The surface this nanobody covered was mostly loops: a nonpolar patch of prolines, isoleucines and a leucine, accompanied by lysines, asparagines and a glutamate. It belonged to a DUF1573 domain-containing protein from Lutibacter.

The target sequence was: MKKNILFLLAIAFCTLSYSQNNQGILSFESETIDYGNIEQNADGNRYFVLTNTGNQPIIIEKIKSSCGCTVVSKPDKPILPNKTAKIKVNYATNRIGGFSKMITVYSNASEARKVVRIKGIVNSSKKNIASTTIK

The starting nanobody was: QVQLQESGGGLVQAGGSLRLSCTYSGQTSSITTMGWFRQAPGKERETVATIDLKDGSTQYADAVKGRFTISRDNAKDTVYLEMNSLKPEDTAVYYCASFHRTSNGRASINWGQGTQVTVSS

Co-folded model of the target and the binder:
Amino acid sequence: MKKNILFLLAIAFCTLSYSQNNQGILSFESETIDYGNIEQNADGNRYFVLTNTGNQPIIIEKIKSSCGCTVVSKPDKPILPNKTAKIKVNYATNRIGGFSKMITVYSNASEARKVVRIKGIVNSSKKNIASTTIK
Amino acid sequence: QVQLQESGGGLVQAGGSLRLSCTYSGQTSSITTMGWFRQAPGKERETVATIDLKDGSTQYADAVKGRFTISRDNAKDTVYLEMNSLKPEDTAVYYCASFHRTSNGRASINWGQGTQVTVSS
Repeated sequence: MKKNILFLLAIAFCTLSYSQNNQGILSFESETIDYGNIEQNADGNRYFVLTNTGNQPIIIEKIKSSCGCTVVSKPDKPILPNKTAKIKVNYATNRIGGFSKMITVYSNASEARKVVRIKGIVNSSKKNIASTTIK
Repeated sequence: QVQLQESGGGLVQAGGSLRLSCTYSGQTSSITTMGWFRQAPGKERETVATIDLKDGSTQYADAVKGRFTISRDNAKDTVYLEMNSLKPEDTAVYYCASFHRTSNGRASINWGQGTQVTVSS
């Protein structure tokens, strides 16, 4: 009984030591931004808000995006533990139709390649009338 | 490689002041930011302050804001941490760190060996 309790406490202590690995952790407020239904040429700018919930500074190395989505700005300073930062993205809303685009954030954080997404539907008022042709 | 040499630690009474120094040398062209971190016994290493070497902008942990000042001397390849109004809870090993971006965009942090600061009540 008591030996098993001491062994379990030793295991818990080892896991605490392992969890003290020095890493930054990217924590996004939302990993998907849904533009919803927007009109053609509407404002395509959106922000991903992120917090470093780890114990090491995070340096954003680069951000890659899919066609039609542009990274307008990214953090150029280290993101200190418990501090927030923003990534500004723009979607080309002159392109009518539904979209779903991935954005890959490269950093020295624990998840070195973090994927986030934007989605939505760009409408023309006359294109939405086409619902009478489908069902 | 980058070499970091910390100095200026020691024993000081509460309310007192210390100035830490960190001289960086070697392959320093990839350094973008310098920083000071601290680790008290049994606690995680925490950020104290950073300074961007290009534009001089600074960041501070909330616990030290208004009491500590990070600065640089580009002629001496040195960063400083001026610590005023010291408290017993500031007792820790203080580490200098250099933040790097390589030519391929990879990011890394290089750590000094640390200098002890002890604040007695």

Every structure and binding verdict here came from computation, not experiment. Numbering ran sequentially along each chain, without an antibody scheme. Each mutant was made from the best design so far, the parent.

Following the first edits, threonine 33 to phenylalanine in CDR1 with arginine 106 to lysine and alanine 107 to valine in CDR3, predicted binding was enhanced. Thr33 had rested on the target's Pro78; the ring also reached Ile59 and Lys77. Val107 kept alanine's contacts with target Ile59 and Glu61 and added Asn108, while position 106 still only grazed Glu61. Broader packing probably helped, though no edit could take sole credit. All three were carried forward.

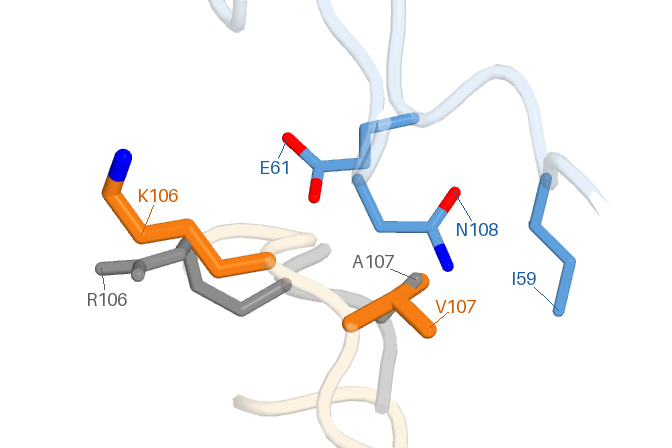
Alanine 107 to valine and arginine 106 to lysine, old side chains gray and new orange, with target Ile59, Glu61 and Asn108 in blue. Throughout, dashed lines are the polar contacts of just the one model drawn; the text follows the consensus of the predictions, so the two can differ.

The mutant combining serine 57 to asparagine in CDR2 with glycine 105 to alanine in CDR3 was predicted to perform far worse than the parent. Ser57 had hydrogen-bonded to target Lys77, and Gly105 had brushed Glu61. The mutant could not be placed reliably, so the cause stayed unclear.

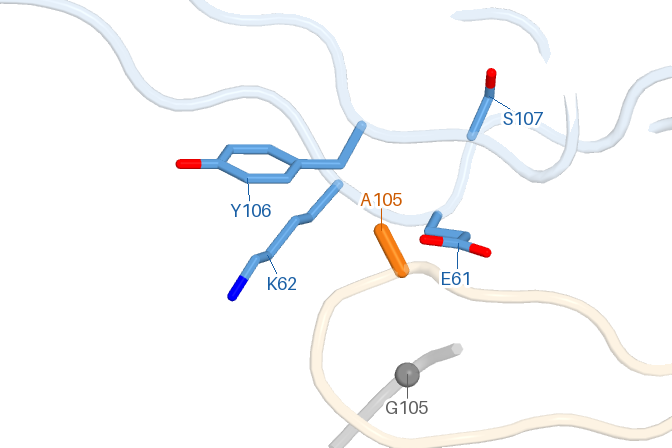
Glycine 105 to alanine, overlaid on the parent's pose, with target Glu61, Lys62, Tyr106 and Ser107.

With phenylalanine 33 to arginine and, in CDR2, aspartate 55 to tyrosine, the modelled binder gripped far less tightly. No dependable pose emerged. Both original residues had met target Lys77, Asp55 through a salt bridge, so removing an acid and adding a positive charge plausibly made that lysine unwelcome.

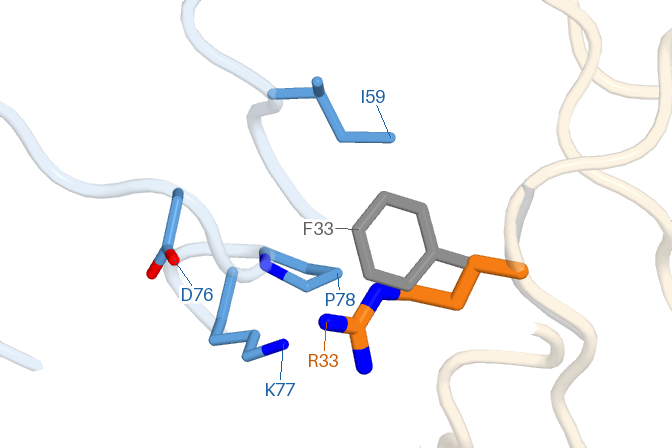
Phenylalanine 33 to arginine, overlaid on the parent's pose, with target Ile59, Asp76, Lys77 and Pro78.

Think of the next pair, aspartate 52 to glutamine and serine 57 to glycine, as a large predicted downgrade. These CDR2 residues had held target Lys77 by a salt bridge and a hydrogen bond. The edits removed the charge and the hydroxyl responsible, and the binder's placement became uncertain.

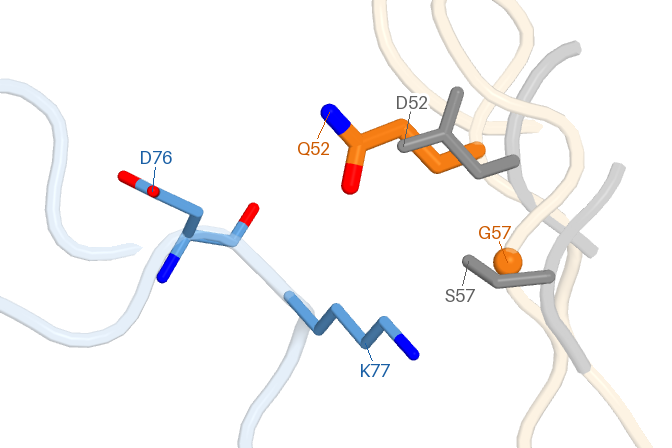
Aspartate 52 to glutamine and serine 57 to glycine, with target Asp76 and Lys77.

Once phenylalanine 33 to leucine and serine 57 to glutamate were introduced, the nanobody was expected to bind far more loosely. Glu57 formed a salt bridge with target Lys77, and the framework gained contacts with target Asn22 and Asn55. Leu33, however, touched only Pro78 on the target, suggesting that the ring's reach mattered more than those gains.

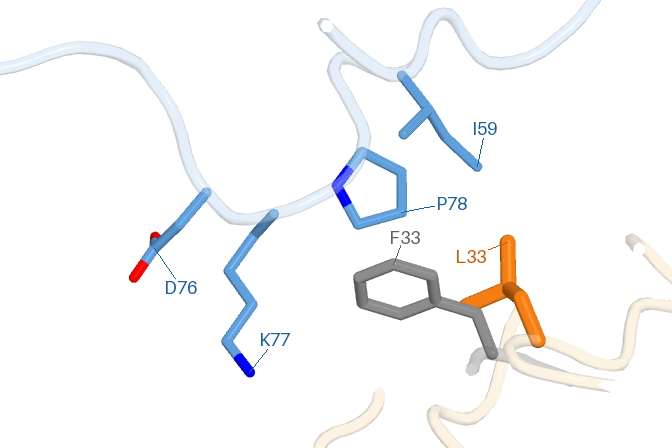
Phenylalanine 33 to leucine, with target Ile59, Asp76, Lys77 and Pro78.

Following phenylalanine 33 to tyrosine, threonine 102 to serine and valine 107 to alanine, computed binding was sharply reduced. Tyr33 hydrogen-bonded to the backbone of target Asp76 but left Ile59, and the binder's Asp52 and Asp55 both lost their salt bridges to target Lys77. Ala107 gave up target Asn108, while position 102 in CDR3 made no lasting contact either way. The hydroxyl may have shifted the ring, though its effect was not isolated.

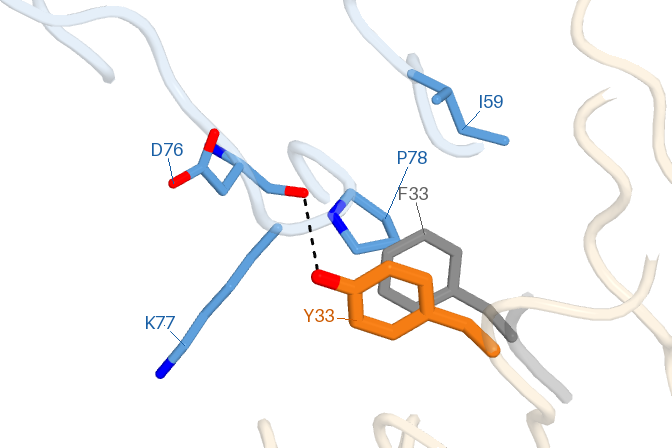
Phenylalanine 33 to tyrosine, with target Ile59, Asp76, Lys77 and Pro78.

The CDR2 mutant with threonine 50 to aspartate and aspartate 52 to serine performed far worse than the parent in the predictions. Its pose was unresolved. It withdrew an acid from target Lys77 and put one where Thr50 had skimmed the target's nonpolar Pro78 and Leu80, probably a poor home for a charge.

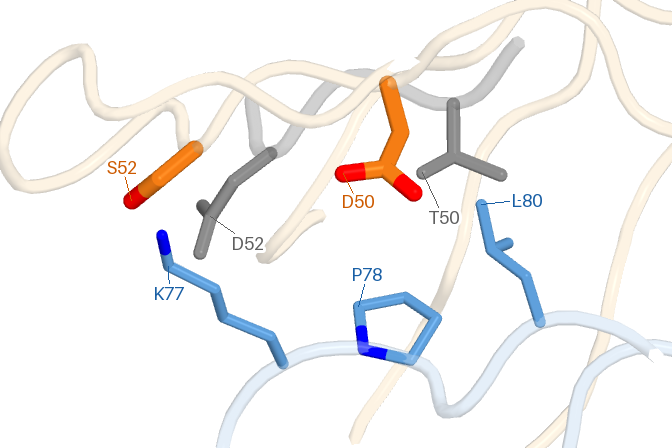
Threonine 50 to aspartate and aspartate 52 to serine, with target Lys77, Pro78 and Leu80.

The form carrying lysine 106 to tyrosine and valine 107 to leucine was predicted to grip much less tightly. Val107 had fitted against target Ile59, Glu61 and Asn108, with a backbone hydrogen bond to Glu61. Extra bulk may have disturbed that fit, but there was no trustworthy pose to check.

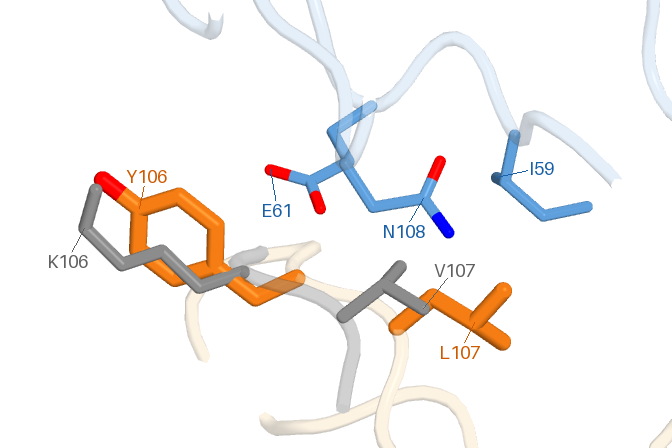
Valine 107 to leucine and lysine 106 to tyrosine, with target Ile59, Glu61 and Asn108.

Threonine 32 to proline in CDR1, with threonine 58 to alanine in CDR2, amounted to a predicted upgrade. Neither position touched the target steadily, before or after. Elsewhere, binder Thr50 settled against target Leu80, and binder Val107 lost target Ile59. The contacts did not clearly explain the gain, though proline may have stiffened the loop carrying Phe33. Both edits were kept.

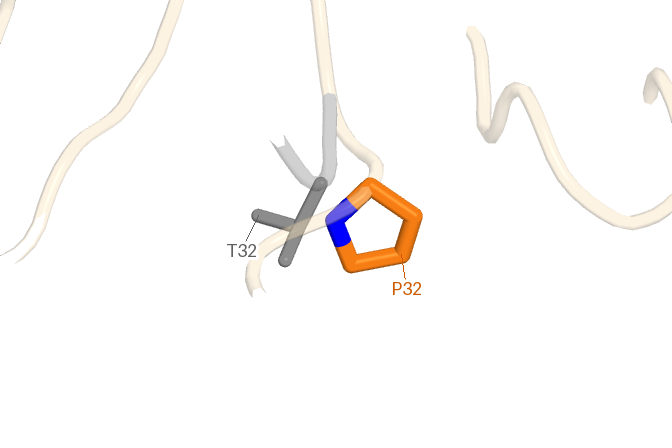
Threonine 32 to proline, with no target residue near enough to draw.

Once threonine 50 to tyrosine was made, the modelled nanobody bound far more loosely. Tyr50 kept the contact with target Leu80 and added Pro57, so the contacts alone did not account for the loss. Perhaps the ring was too bulky for the space.

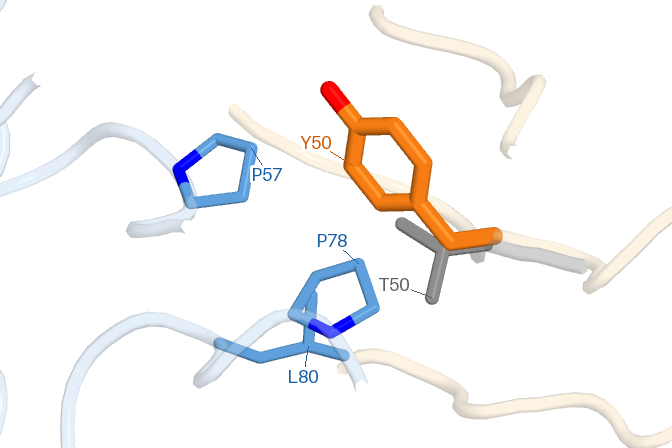
Threonine 50 to tyrosine, with target Pro57, Pro78 and Leu80.

Following isoleucine 109 to aspartate in CDR3, predicted binding was enhanced. Both side chains merely brushed target Gln56. However, the framework's Arg45 and Thr47 gained hydrogen bonds to target Asn55, and binder Val107 regained target Ile59, suggesting an indirect effect on how the nanobody sat. This mutant became the parent.

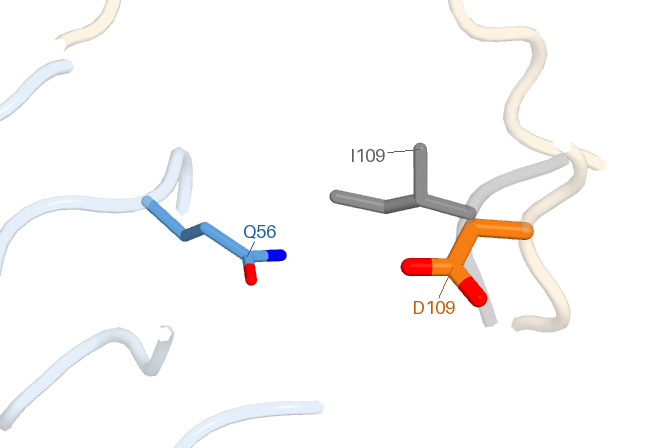
Isoleucine 109 to aspartate, with target Gln56.

The phenylalanine 33 to glycine mutant was computed to perform far worse than the parent. It lacked the ring that had spanned target Ile59, Lys77 and Pro78, and it found no convincing pose. This lone edit showed that the position mattered, probably through packing, although glycine could also have loosened the loop.

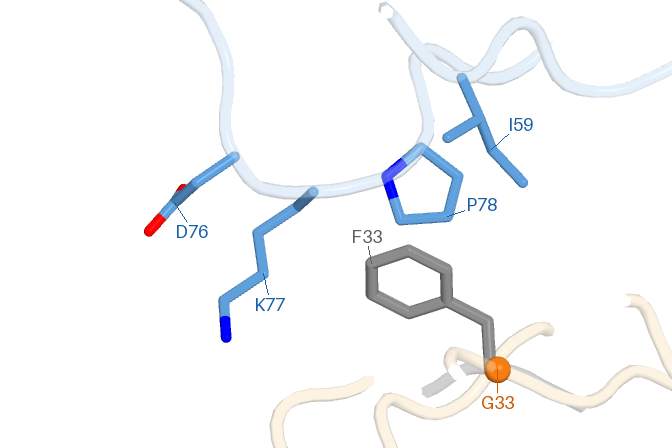
Phenylalanine 33 to glycine, overlaid on the parent's pose, with target Ile59, Asp76, Lys77 and Pro78.

With aspartate 52 to glutamine alone, the binder's predicted grip was far weaker. Asp52 had lain against target Lys77 and paired with its charge. Neutral glutamine could not form that salt bridge, a likely reason for the loss, though the mutant's position was undetermined.

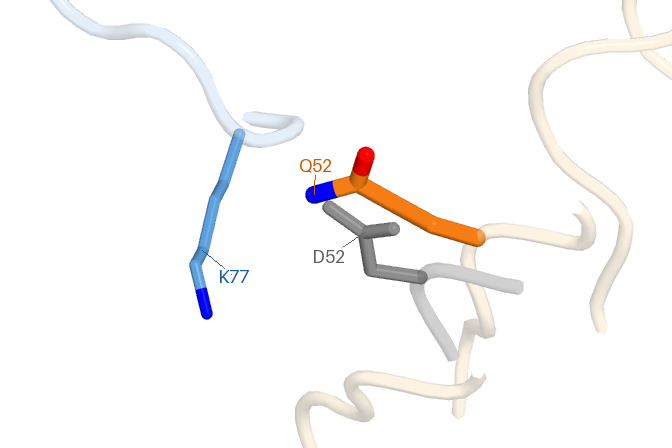
Aspartate 52 to glutamine, with target Lys77.

Think of aspartate 52 to tryptophan with aspartate 55 to lysine as a steep downgrade in computed binding. Both acids facing target Lys77 were gone, replaced by a bulky ring and a charge likely to repel it. No reliable complex resulted.

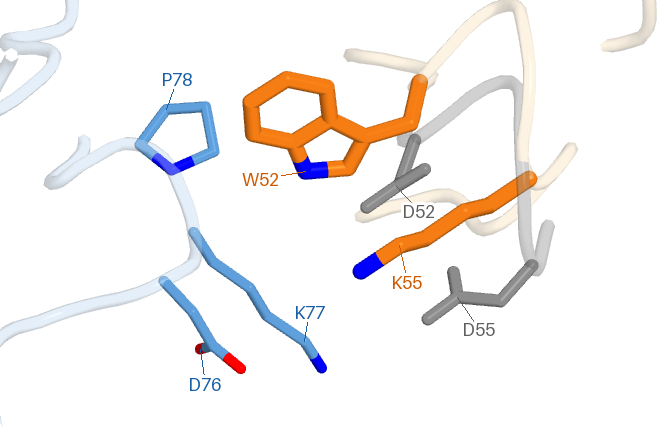
Aspartate 52 to tryptophan and aspartate 55 to lysine, with target Asp76, Lys77 and Pro78.

Once threonine 50 to tyrosine, serine 57 to glutamine and lysine 106 to tyrosine were combined, the nanobody was expected to bind much more loosely. In the parent, Thr50 had leaned on target Leu80 and Lys106 on target Glu61, while Ser57 grazed target Lys77. The new contacts could not be established, but Tyr50 had already been costly alone.

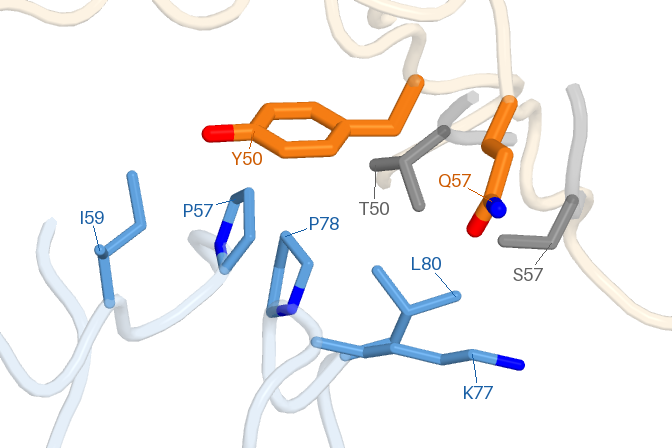
Threonine 50 to tyrosine and serine 57 to glutamine, with target Pro57, Ile59, Lys77, Pro78 and Leu80.

Following glutamine 59 to valine in CDR2, modelled binding was greatly reduced. Valine still touched target Leu80 but had no amide to hydrogen-bond to the backbone of Pro78. The framework's bonds to target Asn55 also vanished, as did binder Thr50's packing, so the glutamine may have helped align the wider interface.

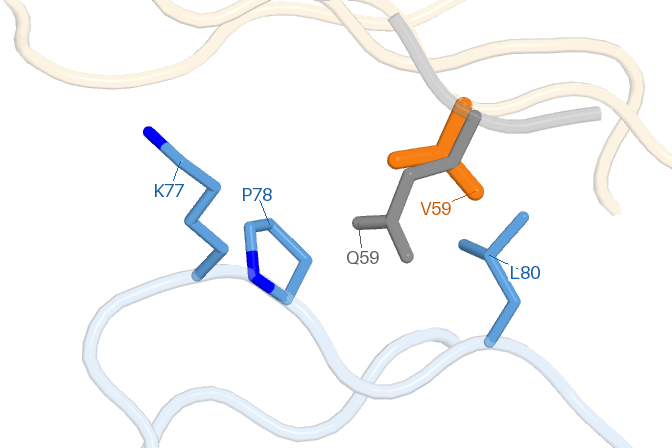
Glutamine 59 to valine, with target Lys77, Pro78 and Leu80.

The mutant with aspartate 52 to glutamate and lysine 106 to arginine was predicted to perform worse than the parent. Both charges were preserved, yet Glu52 made no lasting contact, binder Asp55 lost its bridge to target Lys77, and Arg106 only skimmed target Glu61. A new hydrogen bond from binder Asp109 to target Gln56 did not compensate. Side-chain shape apparently mattered alongside charge.

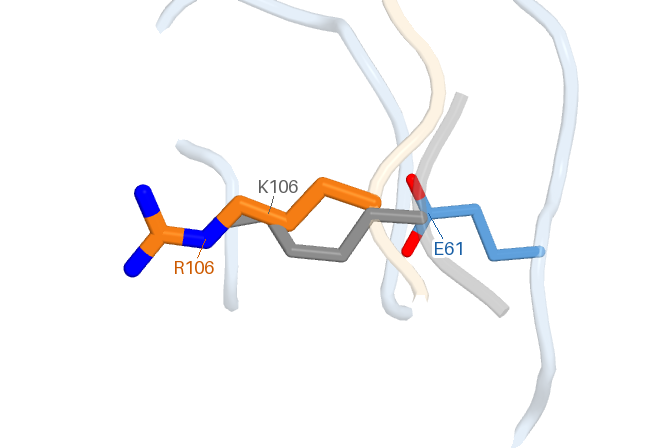
Lysine 106 to arginine, with target Glu61.

The best design therefore carried threonine 32 to proline, threonine 33 to phenylalanine, threonine 58 to alanine, arginine 106 to lysine, alanine 107 to valine and isoleucine 109 to aspartate. It was predicted to bind far better than the start, with a confidently modelled interface.

Its sequence was: QVQLQESGGGLVQAGGSLRLSCTYSGQTSSIPFMGWFRQAPGKERETVATIDLKDGSAQYADAVKGRFTISRDNAKDTVYLEMNSLKPEDTAVYYCASFHRTSNGKVSDNWGQGTQVTVSS

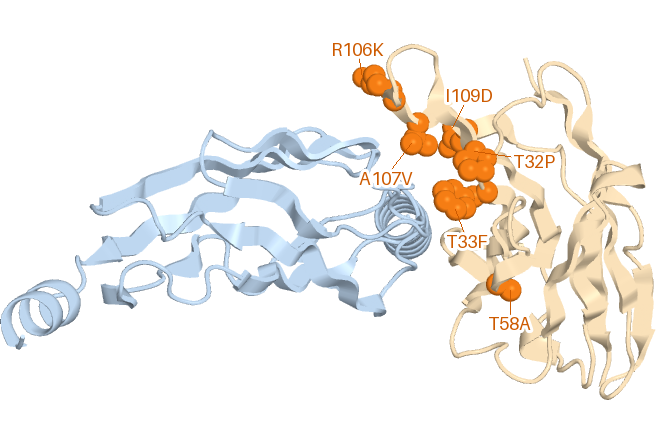
The whole final complex, target pale blue and binder pale orange, with side chains differing from the start as orange spheres.

So what did this target want? Around its Lys77, the predictions favored short acids at binder positions 52 and 55, and a phenylalanine at 33 that also covered target Ile59 and Pro78. Beside target Leu80, they favored the binder's compact Thr50 and its Gln59, able to bond to the target backbone. In CDR3, the favored design set Lys106 and Val107 against target Glu61, and Phe99 against target Pro57 and Ile59. Its framework residues Phe37, Arg45, Thr47 and Asp62 supplied further contacts but were never varied. Gains also came with little direct contact, from the binder's Pro32 and Ala58 together and from Asp109.

The predictions argued against replacing the binder's Phe33, even with tyrosine or leucine, against neutralizing or lengthening the acid at 52, and against a ring at 50 or valine at 59. Extra bulk at 105 through 107 and replacements at 55 or 57 also looked unfavorable, although those were only ever tried alongside other edits.